# Side-chain replacements in a minibinder for a Crp/Fnr regulator

The target is a Crp/Fnr family transcriptional regulator from Acidobacteriota.

Target sequence: MSTNQAARPPTANRILNALTRAEYEHLSSYLEPVNLSVGEVLCRADQTLRHVFFPTRGTVSVVSVFADGGTVEVGMVGNEGMFGVCAFLGSITSPLEAIVQLRGDGLRMHAEVLKKEFKKGGHLQDLLLRYTQAFLLQVAQTAACNRAHPITGRLARWLLMCQDRAHSTELELTHEAITLMLGTRRAGVTVSAGQLQDKGVISYRRGQISIIDRAGLEAMSCACYPLMKKEFDRLVGSHGYAR

Starting binder sequence: DRRDEDDRAIEQLFRLVREFQKLFAKYLRSARDPETRERAIEELQELAREIDEALRRLLRRMRRR

In silico complex, binder last:
């Protein structure tokens, strides 16, 4: 019988897994298991951030919302990270919207609890800031990539990032979801997905994309993918968050 | 020129991110000095806000294309 559905140690989330035993035992009473359902909005842009989220499976897309209601993804969070870093960066509102992209599970915590624990300093503060610098670089690089690179290369990059976080070659993705995340027209997504499929690197059918040839997909991606992956590993350090 | 403005916006975004990284390094060096550490945290928080504003401006320009 569980009243708070405490997280399982070791947890599948890399940030939570990097906590000391004492930190984890202290924080576990504030962590609540949640399902991450595709299309669920975890936080709307410019609204009060109620919870922070630590995915264990699936992905959360962090999107910029424009005045005309359009969106483009600027960050992706899977089990390597968290959503809600603004909670400890001095804001109670998120400037970005968070939407579940690939279904899964995670742990959530009241944002105010994390903010309070962050202010105590120590290893937790170091850990969260180490992730934050890596995530901000991902956001900047993604924005630059979206501005400077053709749709097919961006799609390849995006699929690789999805695969890395889903730990699966089978991705439950629709052309509509891809359209929203790449901030482009549906026709452009259809053409680009077709190009990748014609090359034999992916296969797609109703709501599913299968990655067939990962090396080929990497070759078709923009150079941003290997750079982003290398920089993330460098900035978070060995073991993901050590040192 | 619009391309020049986009390039400047991207450069500003990366400059702010690099400044965040530098300030984080300063924070690590001052872990035992509470006042220096607190000031570094406040500066990181302000940089995060500036990064978000720069990002929003850049993405708004891209959307129009």

All structures here are computed, so every effect on binding is a prediction rather than a measurement.

## R37F and R63N

The first variant replaces two arginines on the binder's second helix. Arg37 grazes target Gly121, Gly122 and Gln125, while Arg63 rests against target Phe66.

Predicted binding is much weaker, and the starting sequence remains the working design. The variant cannot be placed reliably on the target, so there are no contacts to show which replacement is responsible.

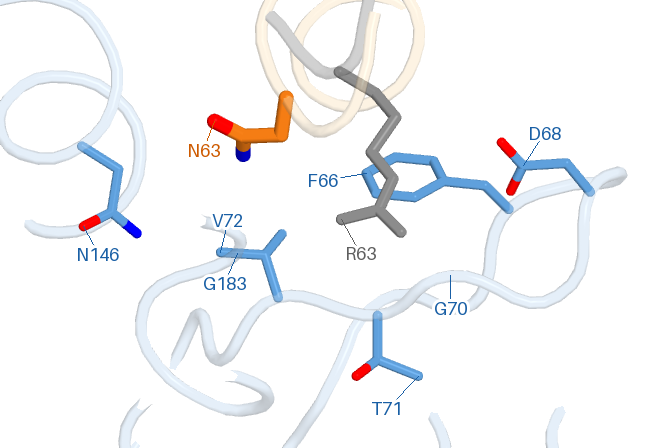
R63N overlaid on the earlier pose near target Phe66 and Val72, with the old side chain gray, the new one orange and target residues blue. Throughout, dashed lines are the polar contacts of just the one model drawn; only those that persist from model to model count as bonds in the text.

## Q45L

Binder Gln45, on the second helix, hydrogen-bonds to the backbone of target Phe88 and lies against Leu89 and Gly90.

With leucine here, the binder is predicted to bind far more weakly, so Gln45 stays. No dependable binding arrangement emerges. Leucine is similar in size but lacks the side-chain amide, which suggests that the hydrogen bond helps anchor this helix.

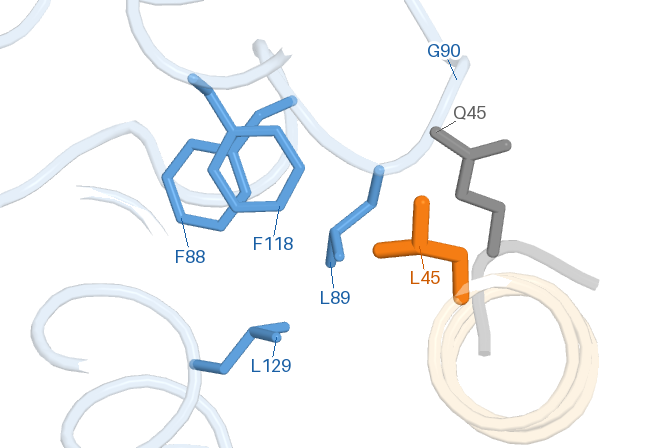
Q45L beside target Phe88, Leu89 and Gly90.

## D6L and L58F

Asp6, on the binder's first helix, forms a salt bridge with target Arg147. Leu58, on the second, only brushes target Ala143.

Predicted binding is essentially unchanged, and neither replacement is kept. Binder Leu6 touches Arg147 without the charge pairing, Phe58 meets Ala143 and Arg147, and binder Ile10 shifts from Arg147 to Ala143. Either the salt bridge is dispensable or the new packing offsets its loss.

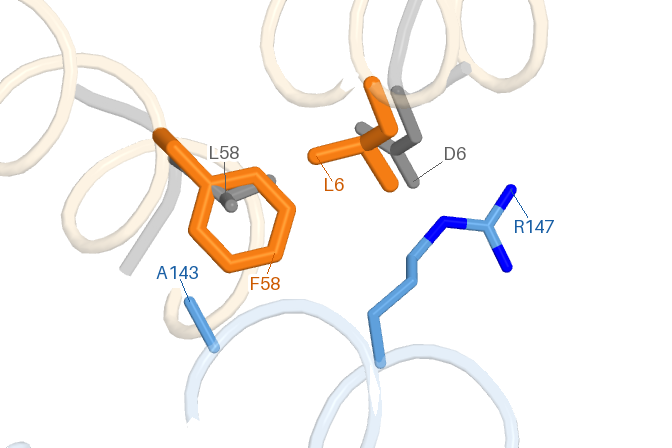
L58F and D6L with target Ala143 and Arg147.

## D6K and L59Y

Binder Asp6, paired with target Arg147, becomes lysine. Leu59, which sits on the second helix against target Phe66 and Val74, becomes tyrosine.

This variant is predicted to bind much more weakly and is dropped. Its position on the target is uncertain. Lysine could repel Arg147, and tyrosine could crowd a hydrophobic site, but the two effects cannot be separated.

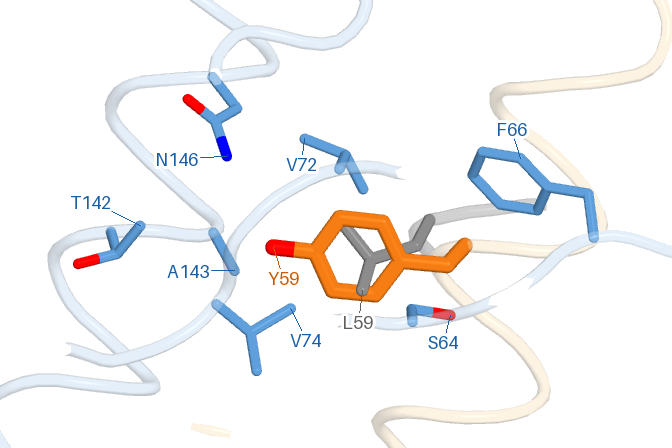
L59Y among target Phe66, Val72, Val74 and Ala143.

## D6Q and I41N

Glutamine replaces binder Asp6, the partner of target Arg147, and asparagine replaces Ile41, a second-helix residue touching target Phe118.

The pair makes predicted binding far weaker and is discarded. The model yields no trustworthy complex. Since position 6 has already lost its charge in a tolerated variant, a polar amide against Phe118 is the likelier cause, though it is not tested alone.

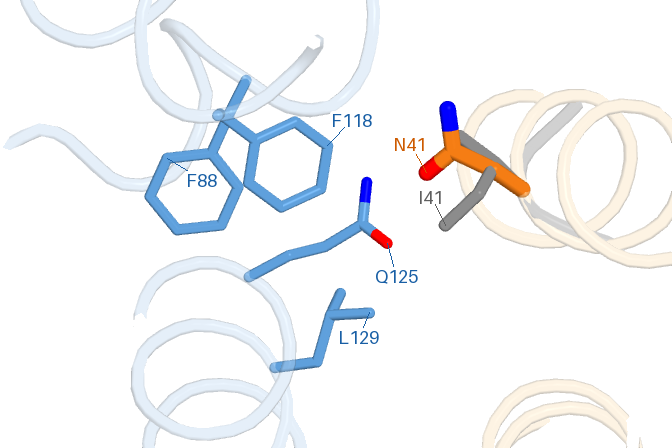
I41N superimposed on the earlier pose, near target Phe88, Phe118, Gln125 and Leu129.

## R63F

Near the end of the binder's second helix, Arg63 leans on target Phe66. This variant puts phenylalanine there.

Predicted binding is stronger, and R63F enters the working design. Phe63 keeps the Phe66 contact and adds target Val72, so an aromatic ring probably suits this nonpolar strand surface better than a charged group. Elsewhere, binder Arg37 gains a salt bridge to target Asp126, and binder Arg56 loses its hydrogen bond to the backbone of target Pro95.

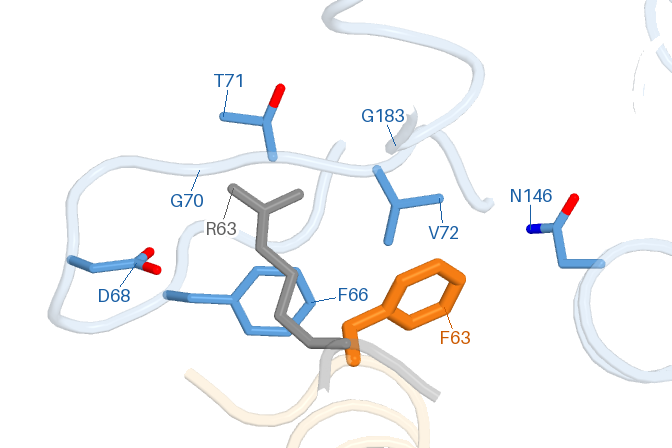
R63F with target Phe66, Val72 and Gly183.

## F14I and L58F

Binder Phe14, on the first helix, spreads across target Leu137, Ala140, Gln141 and Ala144. It becomes isoleucine, while binder Leu58, at the edge of target Ala143, becomes phenylalanine.

Predicted binding is much weaker, and both replacements are rejected. Ile14 only skims Ala140 and Ala144, Phe58 again meets target Ala143 and Arg147, and binder Tyr27 loses some contact with target Gln125 and Asp126. Because L58F is tolerated alongside D6L, the missing Phe14 ring is the more plausible explanation.

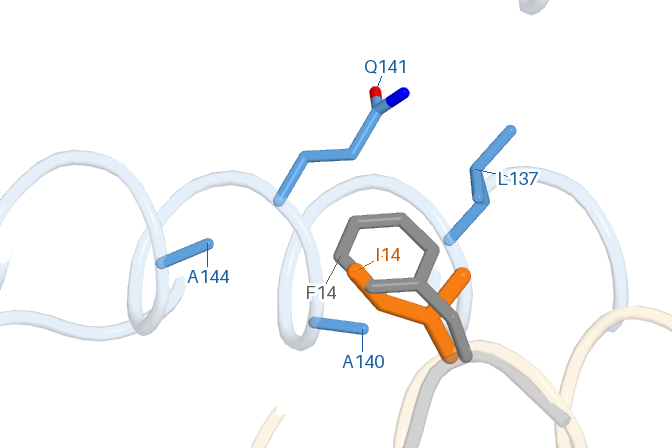
F14I facing target Leu137, Ala140, Gln141 and Ala144.

## D6L and L28R

Both replacements lie on the binder's first helix. Asp6 pairs with target Arg147, and Leu28 scarcely reaches target Asp126 and Arg130.

The variant is predicted to bind more tightly and becomes the working design. Leu6 stays against Arg147. Arg28 forms a salt bridge with Asp126 and a hydrogen bond to the backbone of target Arg243, despite the nearby positive charge of Arg130. Binder Tyr27 and Arg37 give up their polar links to Asp126. The longer reach at position 28 may explain the gain, but neither replacement is isolated.

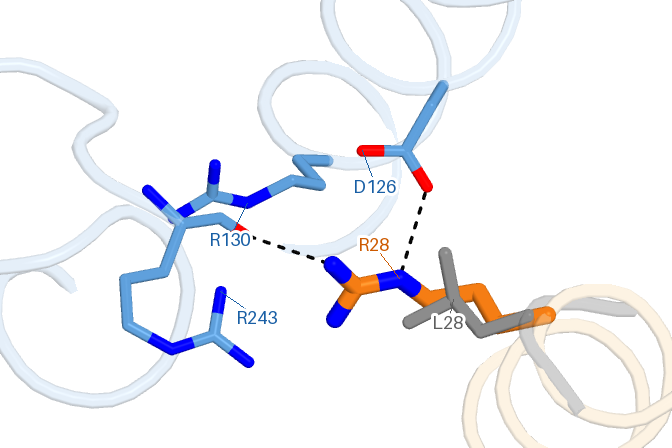
L28R with target Asp126, Arg130 and Arg243.

## Y27F and L55N

Tyr27, on the binder's first helix, hydrogen-bonds to target Gln125 and also contacts Leu129. Leu55, on the second, sits against target Val74 and Val139.

Together the replacements give stronger predicted binding, and both are carried forward. Phe27 lacks the hydrogen-bonding hydroxyl and only grazes Gln125 and Leu129, while Asn55 retains Val139 but loses Val74. These thinner contacts do not explain the improvement.

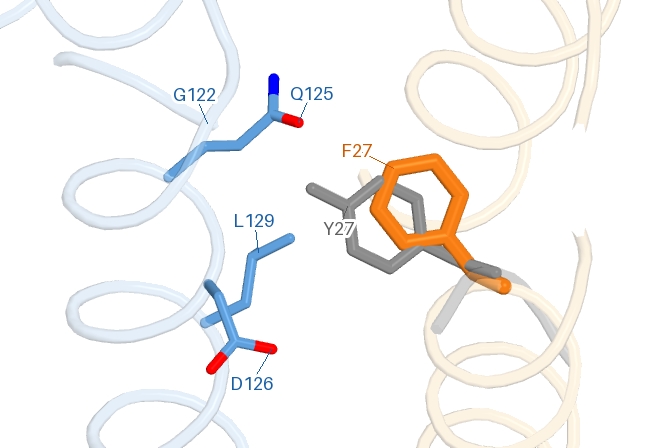
Y27F near target Gln125, Asp126 and Leu129.

## R56F and R60I

On the binder's second helix, Arg56 now makes only glancing contact with target Pro95, as Arg60 does with target Phe66.

Replacing both leaves predicted binding about level, so the arginines stay. Phe56 settles against target Ser64 and Ile60 against Phe66. These positions may be too exposed for extra hydrophobic contact to pay off.

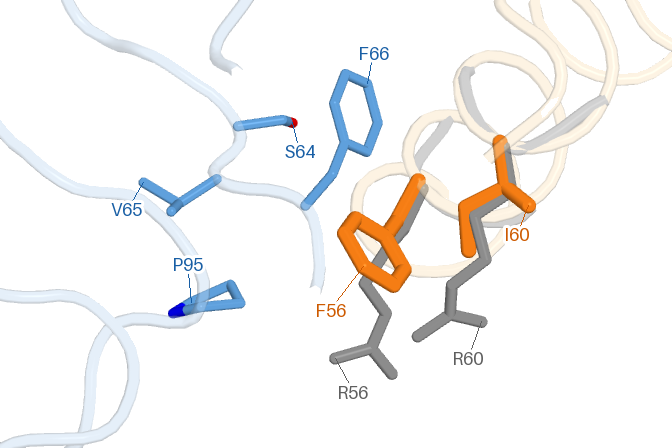
R56F and R60I with target Ser64, Phe66 and Pro95.

## Q21E and R28Y

Binder Gln21, on the first helix, touches target Leu235. Binder Arg28 pairs with target Asp126 and lies against Arg130.

There is little change in predicted binding, and the variant is set aside. Glu21 keeps Leu235 and adds a salt bridge to target Arg234. Tyr28 hydrogen-bonds to target Gln125 and contacts Asp126 and Leu129, the latter now also touched by binder Leu44. These gains may balance the lost Arg28 salt bridge.

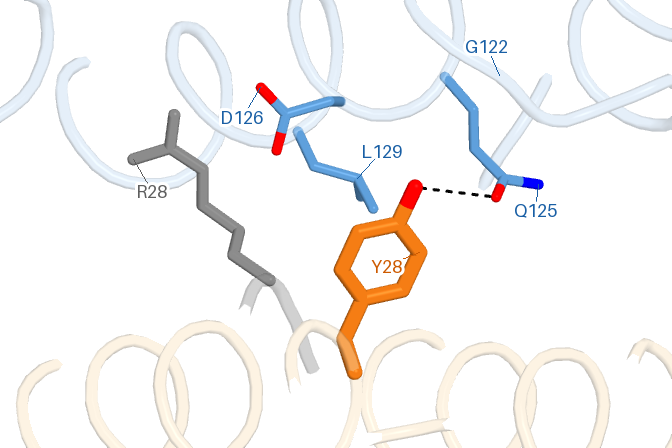
R28Y near target Gln125, Asp126 and Leu129, with the old binder overlaid on the new pose.

## R65Q

The binder's last residue, Arg65, lies against target Phe66 and forms a salt bridge with Asp68.

The glutamine variant is predicted to bind about as tightly and is not adopted. Gln65 makes no lasting contact, but binder Arg64 takes over both interactions, which probably cushions the loss.

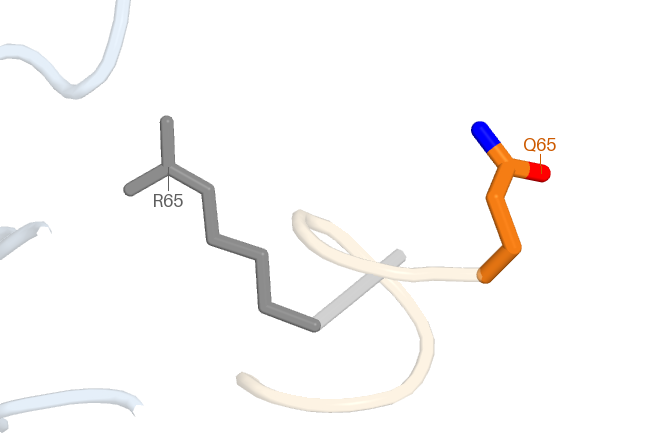
R65Q with the old binder overlaid on the new pose and no target residue near enough to draw.

## R3E

Binder Arg3, at the start of the first helix, holds its positive charge close to target Arg147.

Reversing the charge leaves predicted binding much the same, and Arg3 is retained. Glu3 makes a salt bridge and a backbone hydrogen bond with Arg147. Competition from water at this helix tip may limit their value.

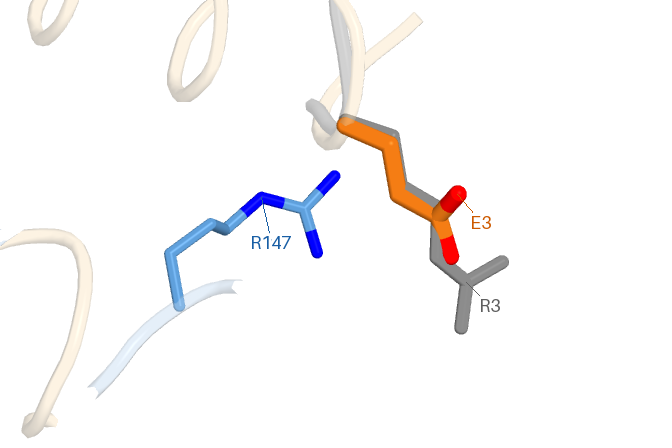
R3E beside target Arg147.

## L6E and D7E

Binder Leu6 rests on target Arg147, and its neighbor Asp7 forms a salt bridge with the same residue. Both become glutamate.

Predicted binding holds roughly steady, so the working design is unchanged. Glu6 picks up the salt bridge while Glu7 hardly reaches Arg147, suggesting that the interaction has simply moved.

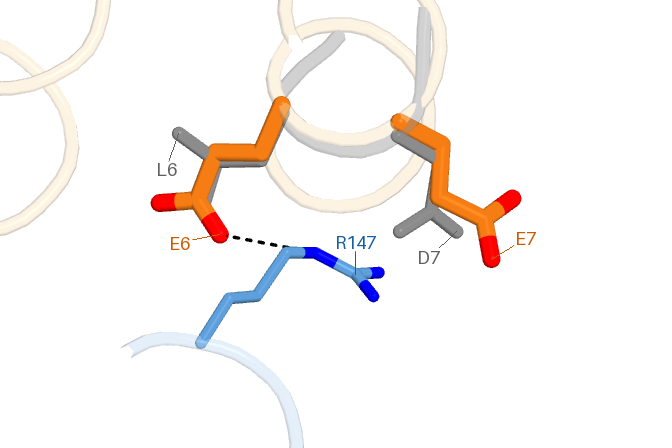
L6E and D7E around target Arg147.

## F14I and Q45F

Binder Phe14 covers target Leu137, Ala140, Gln141 and Ala144. Binder Gln45 hydrogen-bonds to the backbone of target Phe88 and touches Leu89 and Gly90.

With both replaced, the binder is predicted to bind far more weakly, and neither change is kept. Ile14 merely brushes Ala140. Phe45 contacts target Phe88, Leu89, Gly90 and Phe118 but cannot make the hydrogen bond. Binder Ala48 also loses Leu89, and binder Arg18 approaches the like-charged target Arg234. Either replacement could be responsible, as earlier variants point to both positions being sensitive.

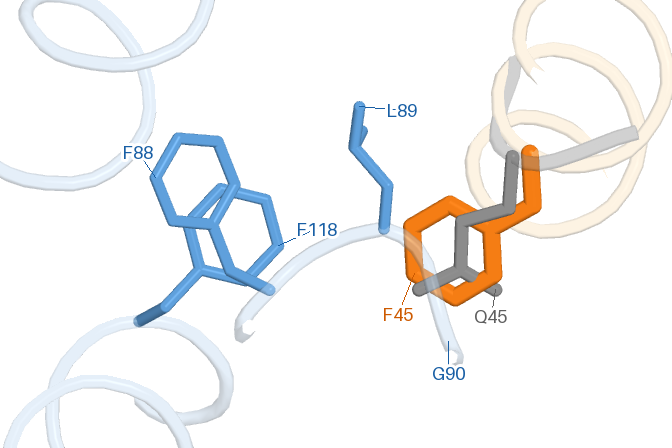
Q45F with target Phe88, Leu89, Gly90 and Phe118.

## The final design: D6L, Y27F, L28R, L55N and R63F

The best design is the one reached with Y27F and L55N. Its interface is modelled with confidence, and its predicted binding is much stronger than that of the starting binder.

Final binder sequence: DRRDELDRAIEQLFRLVREFQKLFAKFRRSARDPETRERAIEELQELAREIDEANRRLLRRMFRR

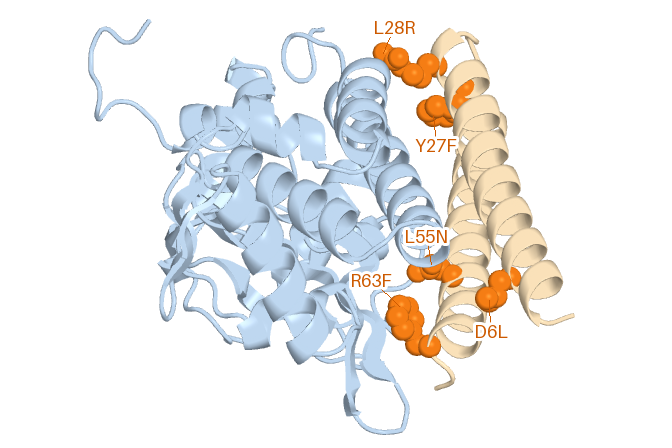
The final complex, with the target pale blue, the binder pale orange and side chains that differ from the start as orange spheres.

## What the predictions favor

The predictions favor a hydrophobic first-helix face, with binder Ile10, Leu13, Phe14, Val17, Phe20 and Phe24 lying along the target helix from Leu129 to Arg147. A broad ring appears important at position 14. On the second helix, they favor a nonpolar Ile41 against target Phe118 and a Gln45 amide that can bond to the backbone of target Phe88.

The clearest single gain is an aromatic residue at binder position 63, which joins Leu59 on target Phe66 and Val72. A long side chain at position 28 that reaches target Asp126 also looks useful. However, binder Arg28, Leu6, Phe27 and Asn55 all arrive in pairs, so their individual contributions are unresolved.

The changes to avoid are a hydrophobic residue at position 45 and, on evidence from paired replacements, isoleucine at 14 or asparagine at 41. The combinations R37F with R63N and D6K with L59Y are also strongly disfavored. Rearranging salt bridges at the binder's ends, or making positions 56 and 60 hydrophobic, does little for predicted binding.